This site on an AbrB/MazE/SpoVT family DNA-binding domain-containing protein from Priestia megaterium posed a mixed chemical problem: a nanobody had to cover greasy loop residues while accommodating the charged side chains around them. Nothing was measured; all structures and effects on binding were computed.

Target: MKTTGIMRIVDTRGRIVIPTELRNILSIRNKDILKINTNGQQVIFKKHNFINAALEMGYRYHAIDSKGRVIIPEDIRAQLDIKSKNSVLIYVDGDFLILEKNTSKE

Starting nanobody: EVQLVESGGGQVETGGSLRLSCQASGSTDTISLVAWFRQRPGKEREFVATIFYATGKTTYGSSVKGRFTISRDNAKSTVYLQMNSLKPEDTAVYYCYANSTRPVSWGQGTQVTVSS

Predicted structure:
Amino acid sequence: MKTTGIMRIVDTRGRIVIPTELRNILSIRNKDILKINTNGQQVIFKKHNFINAALEMGYRYHAIDSKGRVIIPEDIRAQLDIKSKNSVLIYVDGDFLILEKNTSKE
Amino acid sequence: EVQLVESGGGQVETGGSLRLSCQASGSTDTISLVAWFRQRPGKEREFVATIFYATGKTTYGSSVKGRFTISRDNAKSTVYLQMNSLKPEDTAVYYCYANSTRPVSWGQGTQVTVSS
């Protein structure tokens, strides 16, 4: 299932608020760990499954806080040219939370 | 940034124990987890253990579960790997690794050699 994109603003610390609707779909709660990577165009988050214990190199791991915020790692933000106060689109696609730069109409 | 320094490596007999230390410095308030990886001769780096800072939860690779324990001393910005019941196949270079809000950090590694 793929949801309609929701626009959000990256804060001054590089965090993004994940909308409550999307957190409910993915069963993401305070202090859950999100596994984070990029395909070069999008930031991809997935709730980390502790049944498969190993960390995978190439992924970043950060907790979601009590206000639904998660960091977009600094190097991933640099690679995708995502800056503080930029807008991004956030949506769910299957078990993944997808974040991408808000595309201009051009 | 985050710098990591490992210590505690060395030579030990099969069945013995060692404790590795990883001391973090720099922007340590940005760390989300510390993990240990190891590289056995002729192999790629493999996951050993991690501790997540937000929850204190620990996870272990299957080959070390029940024998190794990762722990953290918040006051000293130090993470430990207690290695018990060591086997020759645990011989490797052990690397400390940190995820943070900045690019990931690796230590330079510490050699562990388990003799038969």

Numbering runs sequentially along each chain rather than by an antibody scheme. Every replacement was made in the nanobody's current lead, initially the starting design.

## Variant 1: positions 55 and 97

Thr55 (CDR2) went to Val and Tyr97 (CDR3) to Asp; they had grazed target Lys31 and Tyr59, respectively. With these replacements, the nanobody was predicted to bind far more loosely. No reliable pose emerged, and such light original contacts did not explain why.

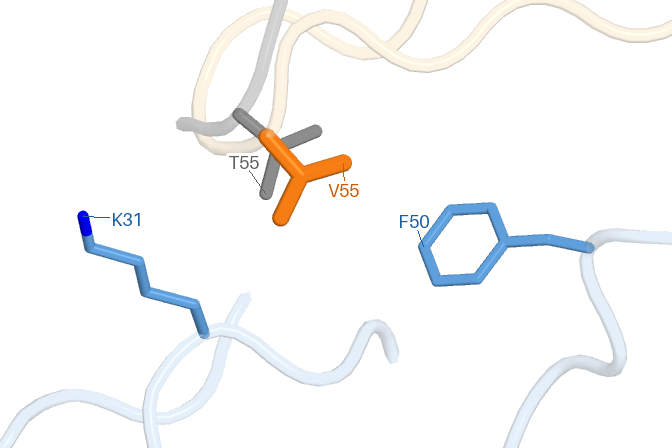
Thr55 to Val near target Lys31 and Phe50, with the old side chain gray, the new one orange and target residues blue. Dashes in these pictures mark polar contacts in a single prediction; the text follows the consensus of the predictions, so the two can differ.

## Variant 2: positions 101 and 102

In CDR3, Thr101 went to Ile and Arg102 to Lys. Thr101 had rested on target Ile71 and paired backbones with Glu74, while Arg102's backbone hydrogen-bonded to target Arg60. The prediction put this variant behind the current lead. Those contacts survived and Lys102 added a salt bridge to target Glu74, leaving the decline unexplained.

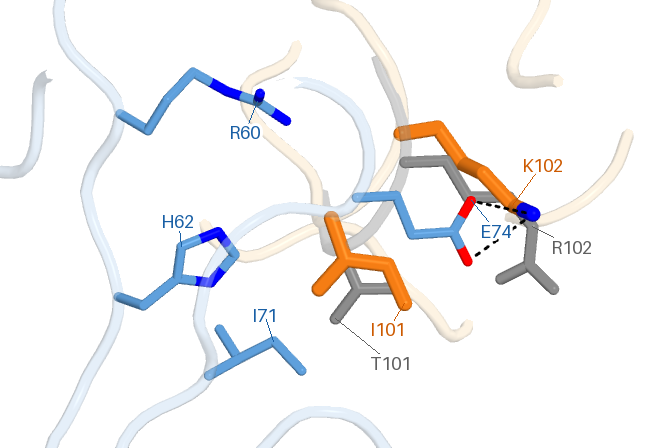
Thr101 to Ile and Arg102 to Lys, with target Arg60, His62, Ile71 and Glu74.

## Variant 3: positions 100 and 101

Ser100, whose backbone hydrogen-bonded to target Arg60 and His62, went to Ile, and Thr101, against target Ile71, to Val. The modelled binder stuck far worse and had no dependable pose. Greasy, branched side chains may have disturbed this hydrogen-bonded stretch of CDR3.

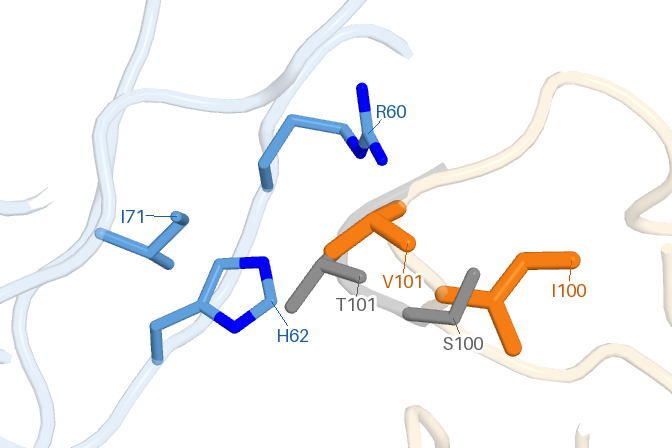
Ser100 to Ile and Thr101 to Val, laid onto the earlier pose, with target Arg60, His62 and Ile71.

## Variant 4: positions 33 and 59

Leu33 (CDR1), against target Leu55 and Tyr61, went to Tyr. Thr59 (CDR2), which touched target Phe50 and Ala53 and hydrogen-bonded to the latter's backbone, went to Leu. The predicted effect on binding was strongly negative, with no trustworthy pose. Tyrosine may have crowded the interface, and leucine lacked a hydroxyl to bond with.

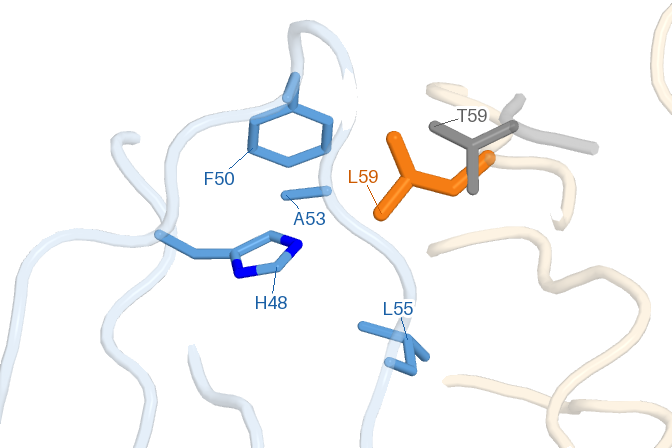
Thr59 to Leu, with target His48, Phe50, Ala53 and Leu55.

## Variant 5: positions 97 and 102

Tyr97, brushing target Tyr59, went to Arg, and Arg102, backbone-bonded to target Arg60, to Ile. Computed affinity was sharply lowered, and the complex could not be placed with confidence. As in variant 1, a charge at 97 was a possible but unisolated cause.

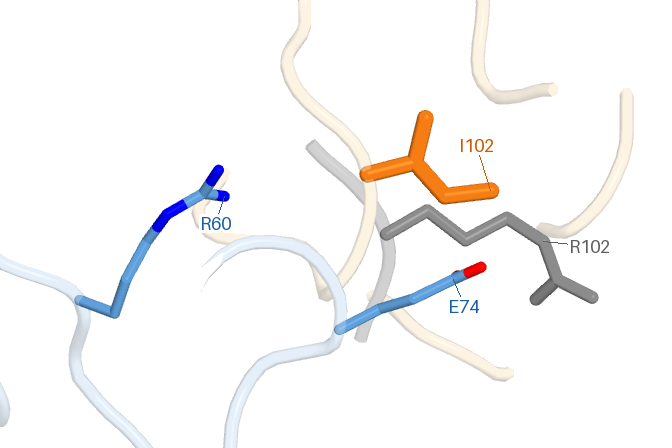
Arg102 to Ile, with target Arg60 and Glu74.

## Variant 6: positions 52 and 101

Phe52 (CDR2), nestled among target Ile33, Phe50, Leu55 and Tyr61, went to Met, and Thr101, on target Ile71, to Ser. The complex was predicted to hold far less tightly, and no convincing pose was found. Flexible methionine probably filled that hydrophobic cluster less well than a ring, while serine gave up a methyl group.

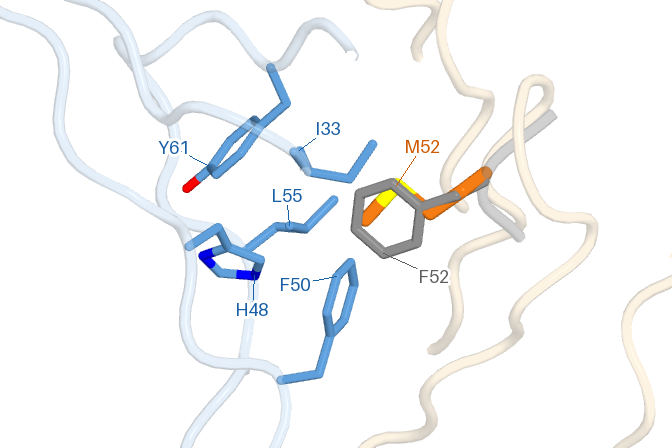
Phe52 to Met, with target Ile33, His48, Phe50, Leu55 and Tyr61.

## Variant 7: positions 34 and 55

Val34 (CDR1), without a stable target contact, went to Met, and Thr55, grazing target Lys31, to Ile. The resulting nanobody was predicted to bind more tightly and became the current lead. Ile55 packed against target Lys31 and Phe50, and nanobody Tyr97 reached target Leu55. Added hydrophobic contact plausibly helped, although Met34, still off the interface, could have contributed indirectly.

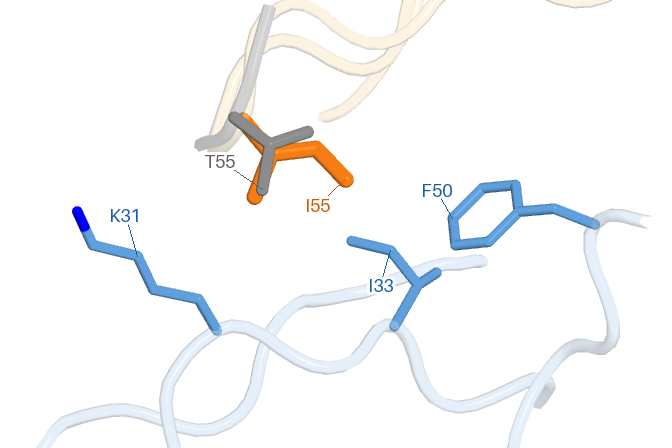
Thr55 to Ile, with target Lys31, Ile33 and Phe50.

## Variant 8: positions 55 and 102

Ile55, on target Lys31 and Phe50, went to Trp. Arg102, which in this lead also formed a salt bridge with target Glu74, went to Phe. The variant came out far behind in the prediction. Trp55 kept its neighbours and hydrogen-bonded to the backbone of target Lys31, but the salt bridge vanished. Nanobody Phe52 lost target His48 and Tyr61, and Tyr97 lost Leu55, suggesting that the bulky indole shifted the fit.

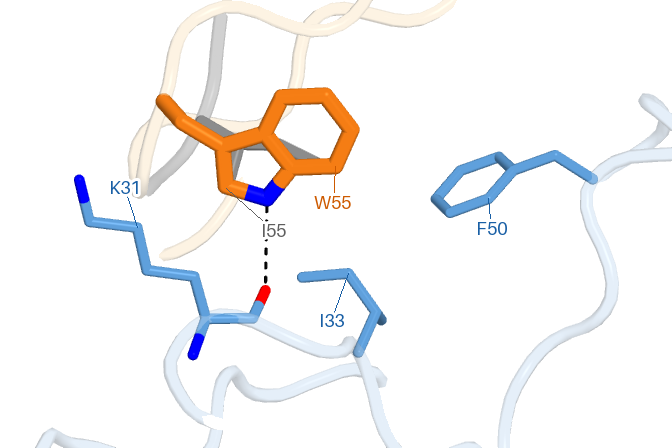
Ile55 to Trp, with target Lys31, Ile33 and Phe50.

## Variant 9: positions 55 and 102

Ile55 went to Pro and Arg102 to Thr, from the same contacts with target Lys31, Phe50, Arg60 and Glu74. This binder was expected to stick far worse. Pro55 only skimmed target Lys31, and Thr102 kept just the backbone bond to Arg60. Both side chains were probably too short to reach their former partners.

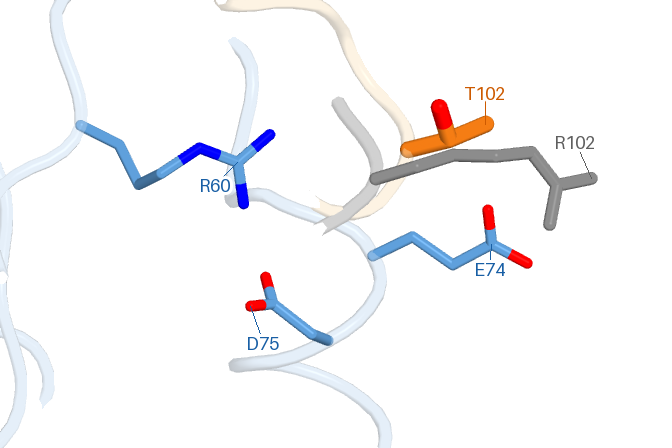
Arg102 to Thr, with target Arg60, Glu74 and Asp75.

## Variant 10: positions 53 and 56

In CDR2, Tyr53 went to Phe and Gly56 to Asp; neither had touched the target consistently. The computed effect on binding was positive, and both were carried forward. The new residues also stayed clear, although nanobody Asn99 regained packing on target Arg60. The contacts offered little explanation; a change in loop shape was possible.

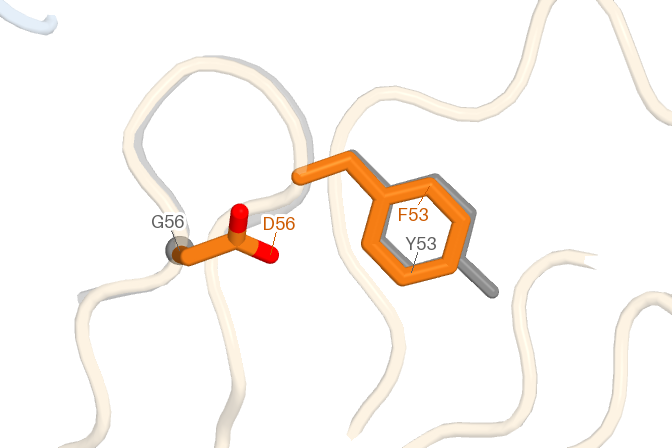
Tyr53 to Phe and Gly56 to Asp, with no target residue close enough to draw.

## Variant 11: positions 54 and 59

Ala54 (CDR2), barely reaching target Ala63, went to Ile, and Thr59, hydrogen-bonded to the backbone of target Ala53, to Tyr. Predicted affinity fell steeply. Ile54 found no lasting partner, and Tyr59 traded target Ala53 for Phe50; nanobody Phe47 also lost Ala53. Together with variant 4, this suggested that position 59 suited a small hydrogen-bonding side chain.

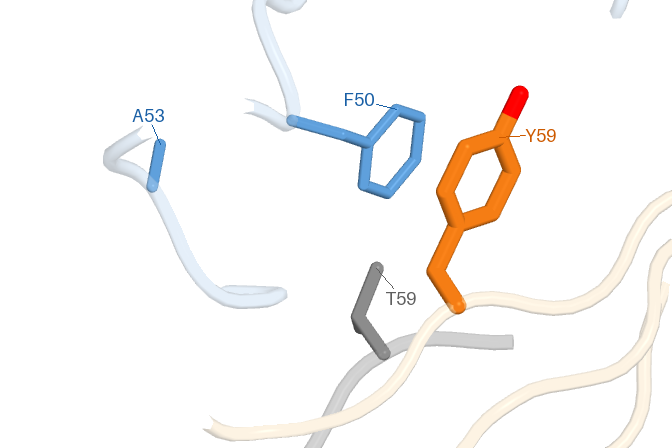
Thr59 to Tyr, with target Phe50 and Ala53.

## Variant 12: positions 102 and 103

Arg102, bonded to target Arg60 and Glu74, went to Tyr, and Pro103, resting on target Asp75, to Gly. The modelled complex held more tightly, making this the current lead. Tyr102 lay against target Glu74 and paired backbones with Asp75, while Gly103 skimmed Pro73 and Asp75. Nanobody Ser32 gained a hydrogen bond to target His62, though Ser100 lost one to Arg60. Glycine's flexibility may have let CDR3 settle against the target helix.

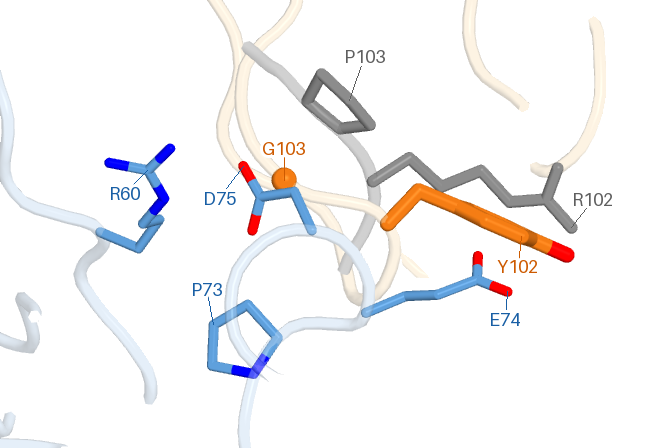
Arg102 to Tyr and Pro103 to Gly, with target Arg60, Pro73, Glu74 and Asp75.

## Variant 13: positions 54 and 55

Ala54, grazing target Lys31 and Ala63, went to Asn, and Ile55, now on target Lys31, Ile33 and Phe50, to Val. The nanobody was then predicted to bind more loosely. Asn54 packed on target Ala63, but Val55 missed Phe50, and nanobody Phe37 and Tyr97 lost target Leu55. Isoleucine's extra carbon may have mattered.

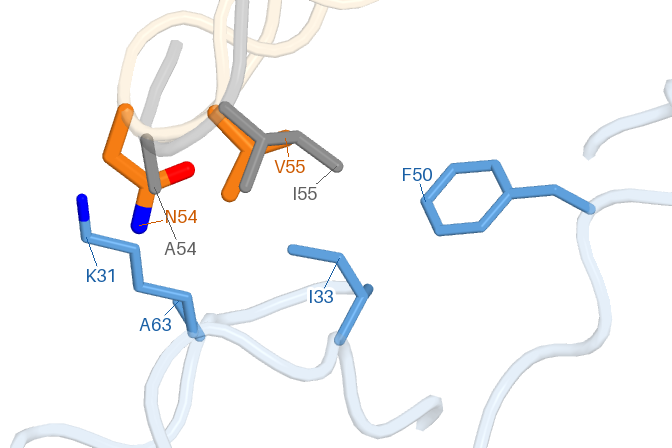
Ala54 to Asn and Ile55 to Val, with target Lys31, Ile33, Phe50 and Ala63.

## Variant 14: positions 99 and 103

Asn99 (CDR3), touching target Arg60 and hydrogen-bonded to Tyr61's backbone, went to Gln. Gly103, skimming target Pro73 and Asp75, went to Lys. The calculation placed the variant behind the current lead. Gln99 added a bond to the backbone of target Tyr59, but Lys103 formed no salt bridge, and nanobody Ser32 lost its bond to target His62. Longer side chains may have nudged CDR3 out of position.

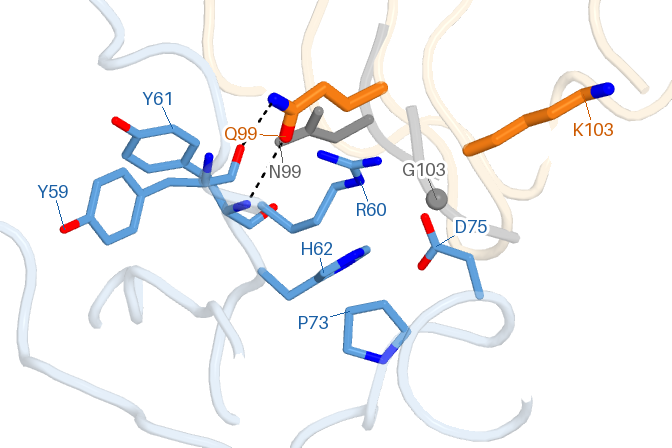
Asn99 to Gln and Gly103 to Lys, with target Tyr59, Arg60, Tyr61 and Asp75.

## Variant 15: positions 55 and 104

Ile55, on target Lys31, Ile33 and Phe50, went to Asp, and Val104 (CDR3), on target Arg60, to Glu. In the model, this binder stuck far worse. Asp55 lost steady contact, and Glu104 left target Arg60 for the backbone of Gly58. Neither acid paired with the nearby positive charge, so hydrophobic packing was apparently surrendered for little return.

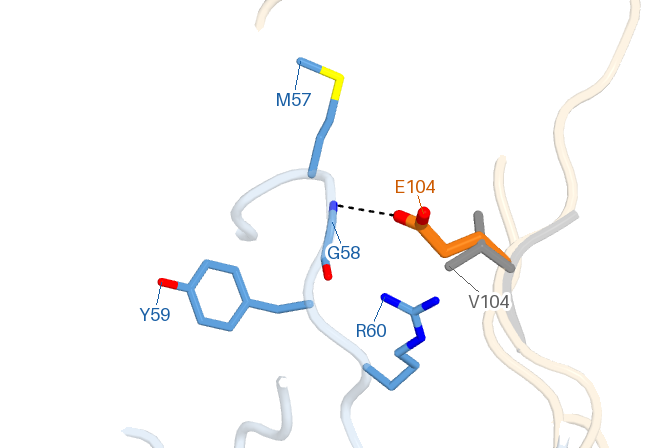
Val104 to Glu, with target Met57, Gly58, Tyr59 and Arg60.

## Variant 16: positions 52 and 54

Phe52, among target Ile33, His48, Phe50, Leu55 and Tyr61, went to Tyr, and Ala54, grazing target Lys31 and Ala63, to Gly. The predicted effect on binding was negative. Tyr52 hydrogen-bonded to target His48 but lost Leu55 and Tyr61, and Gly54 made no stable contact. The hydroxyl may have drawn the ring away from its hydrophobic partners.

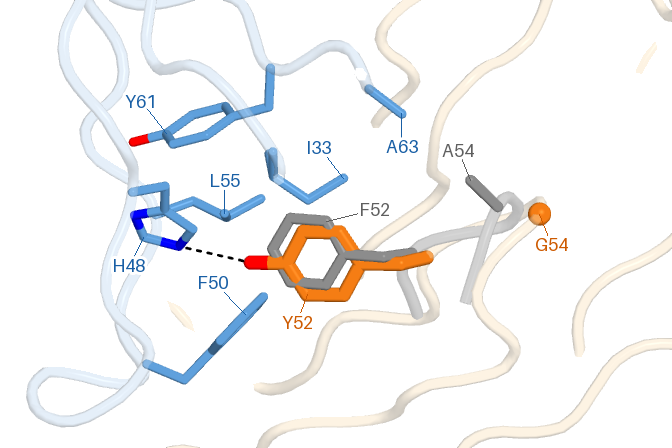
Phe52 to Tyr and Ala54 to Gly, with target Ile33, His48, Phe50, Leu55, Tyr61 and Ala63.

## The final design and the site's preferences

Variant 12 was the best overall, predicted to bind far better than the start, with a confidently modelled interface. It carried Val34 to Met, Tyr53 to Phe, Thr55 to Ile, Gly56 to Asp, Arg102 to Tyr and Pro103 to Gly.

Final nanobody: EVQLVESGGGQVETGGSLRLSCQASGSTDTISLMAWFRQRPGKEREFVATIFFAIDKTTYGSSVKGRFTISRDNAKSTVYLQMNSLKPEDTAVYYCYANSTYGVSWGQGTQVTVSS

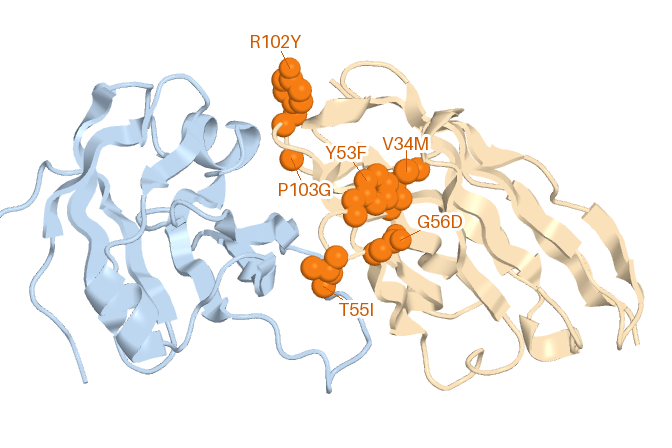
The final complex, with the target pale blue, the nanobody pale orange and side chains that differ from the start as orange spheres.

Replacements always came in pairs, so single-position preferences remained inferences. The predictions favored hydrophobic cover for target Ile33, Phe50, Leu55 and Tyr61, supplied by nanobody Leu33, Phe52 and the mid-sized Ile55, with Tyr97 also on Leu55. Framework Phe37, Phe47 and Trp106, never varied, covered the target loop from Ala53 to Met57.

Around that core, they favored small polar residues at nanobody positions 32, 59 and 99 to hydrogen-bond with the target backbone. In CDR3, they favored Ser100 and Thr101 beside target His62 and Ile71, Tyr102 with Gly103 along Glu74 and Asp75, and Val104 on Arg60. They weighed against charges at nanobody positions 55, 97 and 104, extra bulk at 33, 55 and 59, shorter side chains at 55, and trading hydrophobic packing for an added hydrogen bond.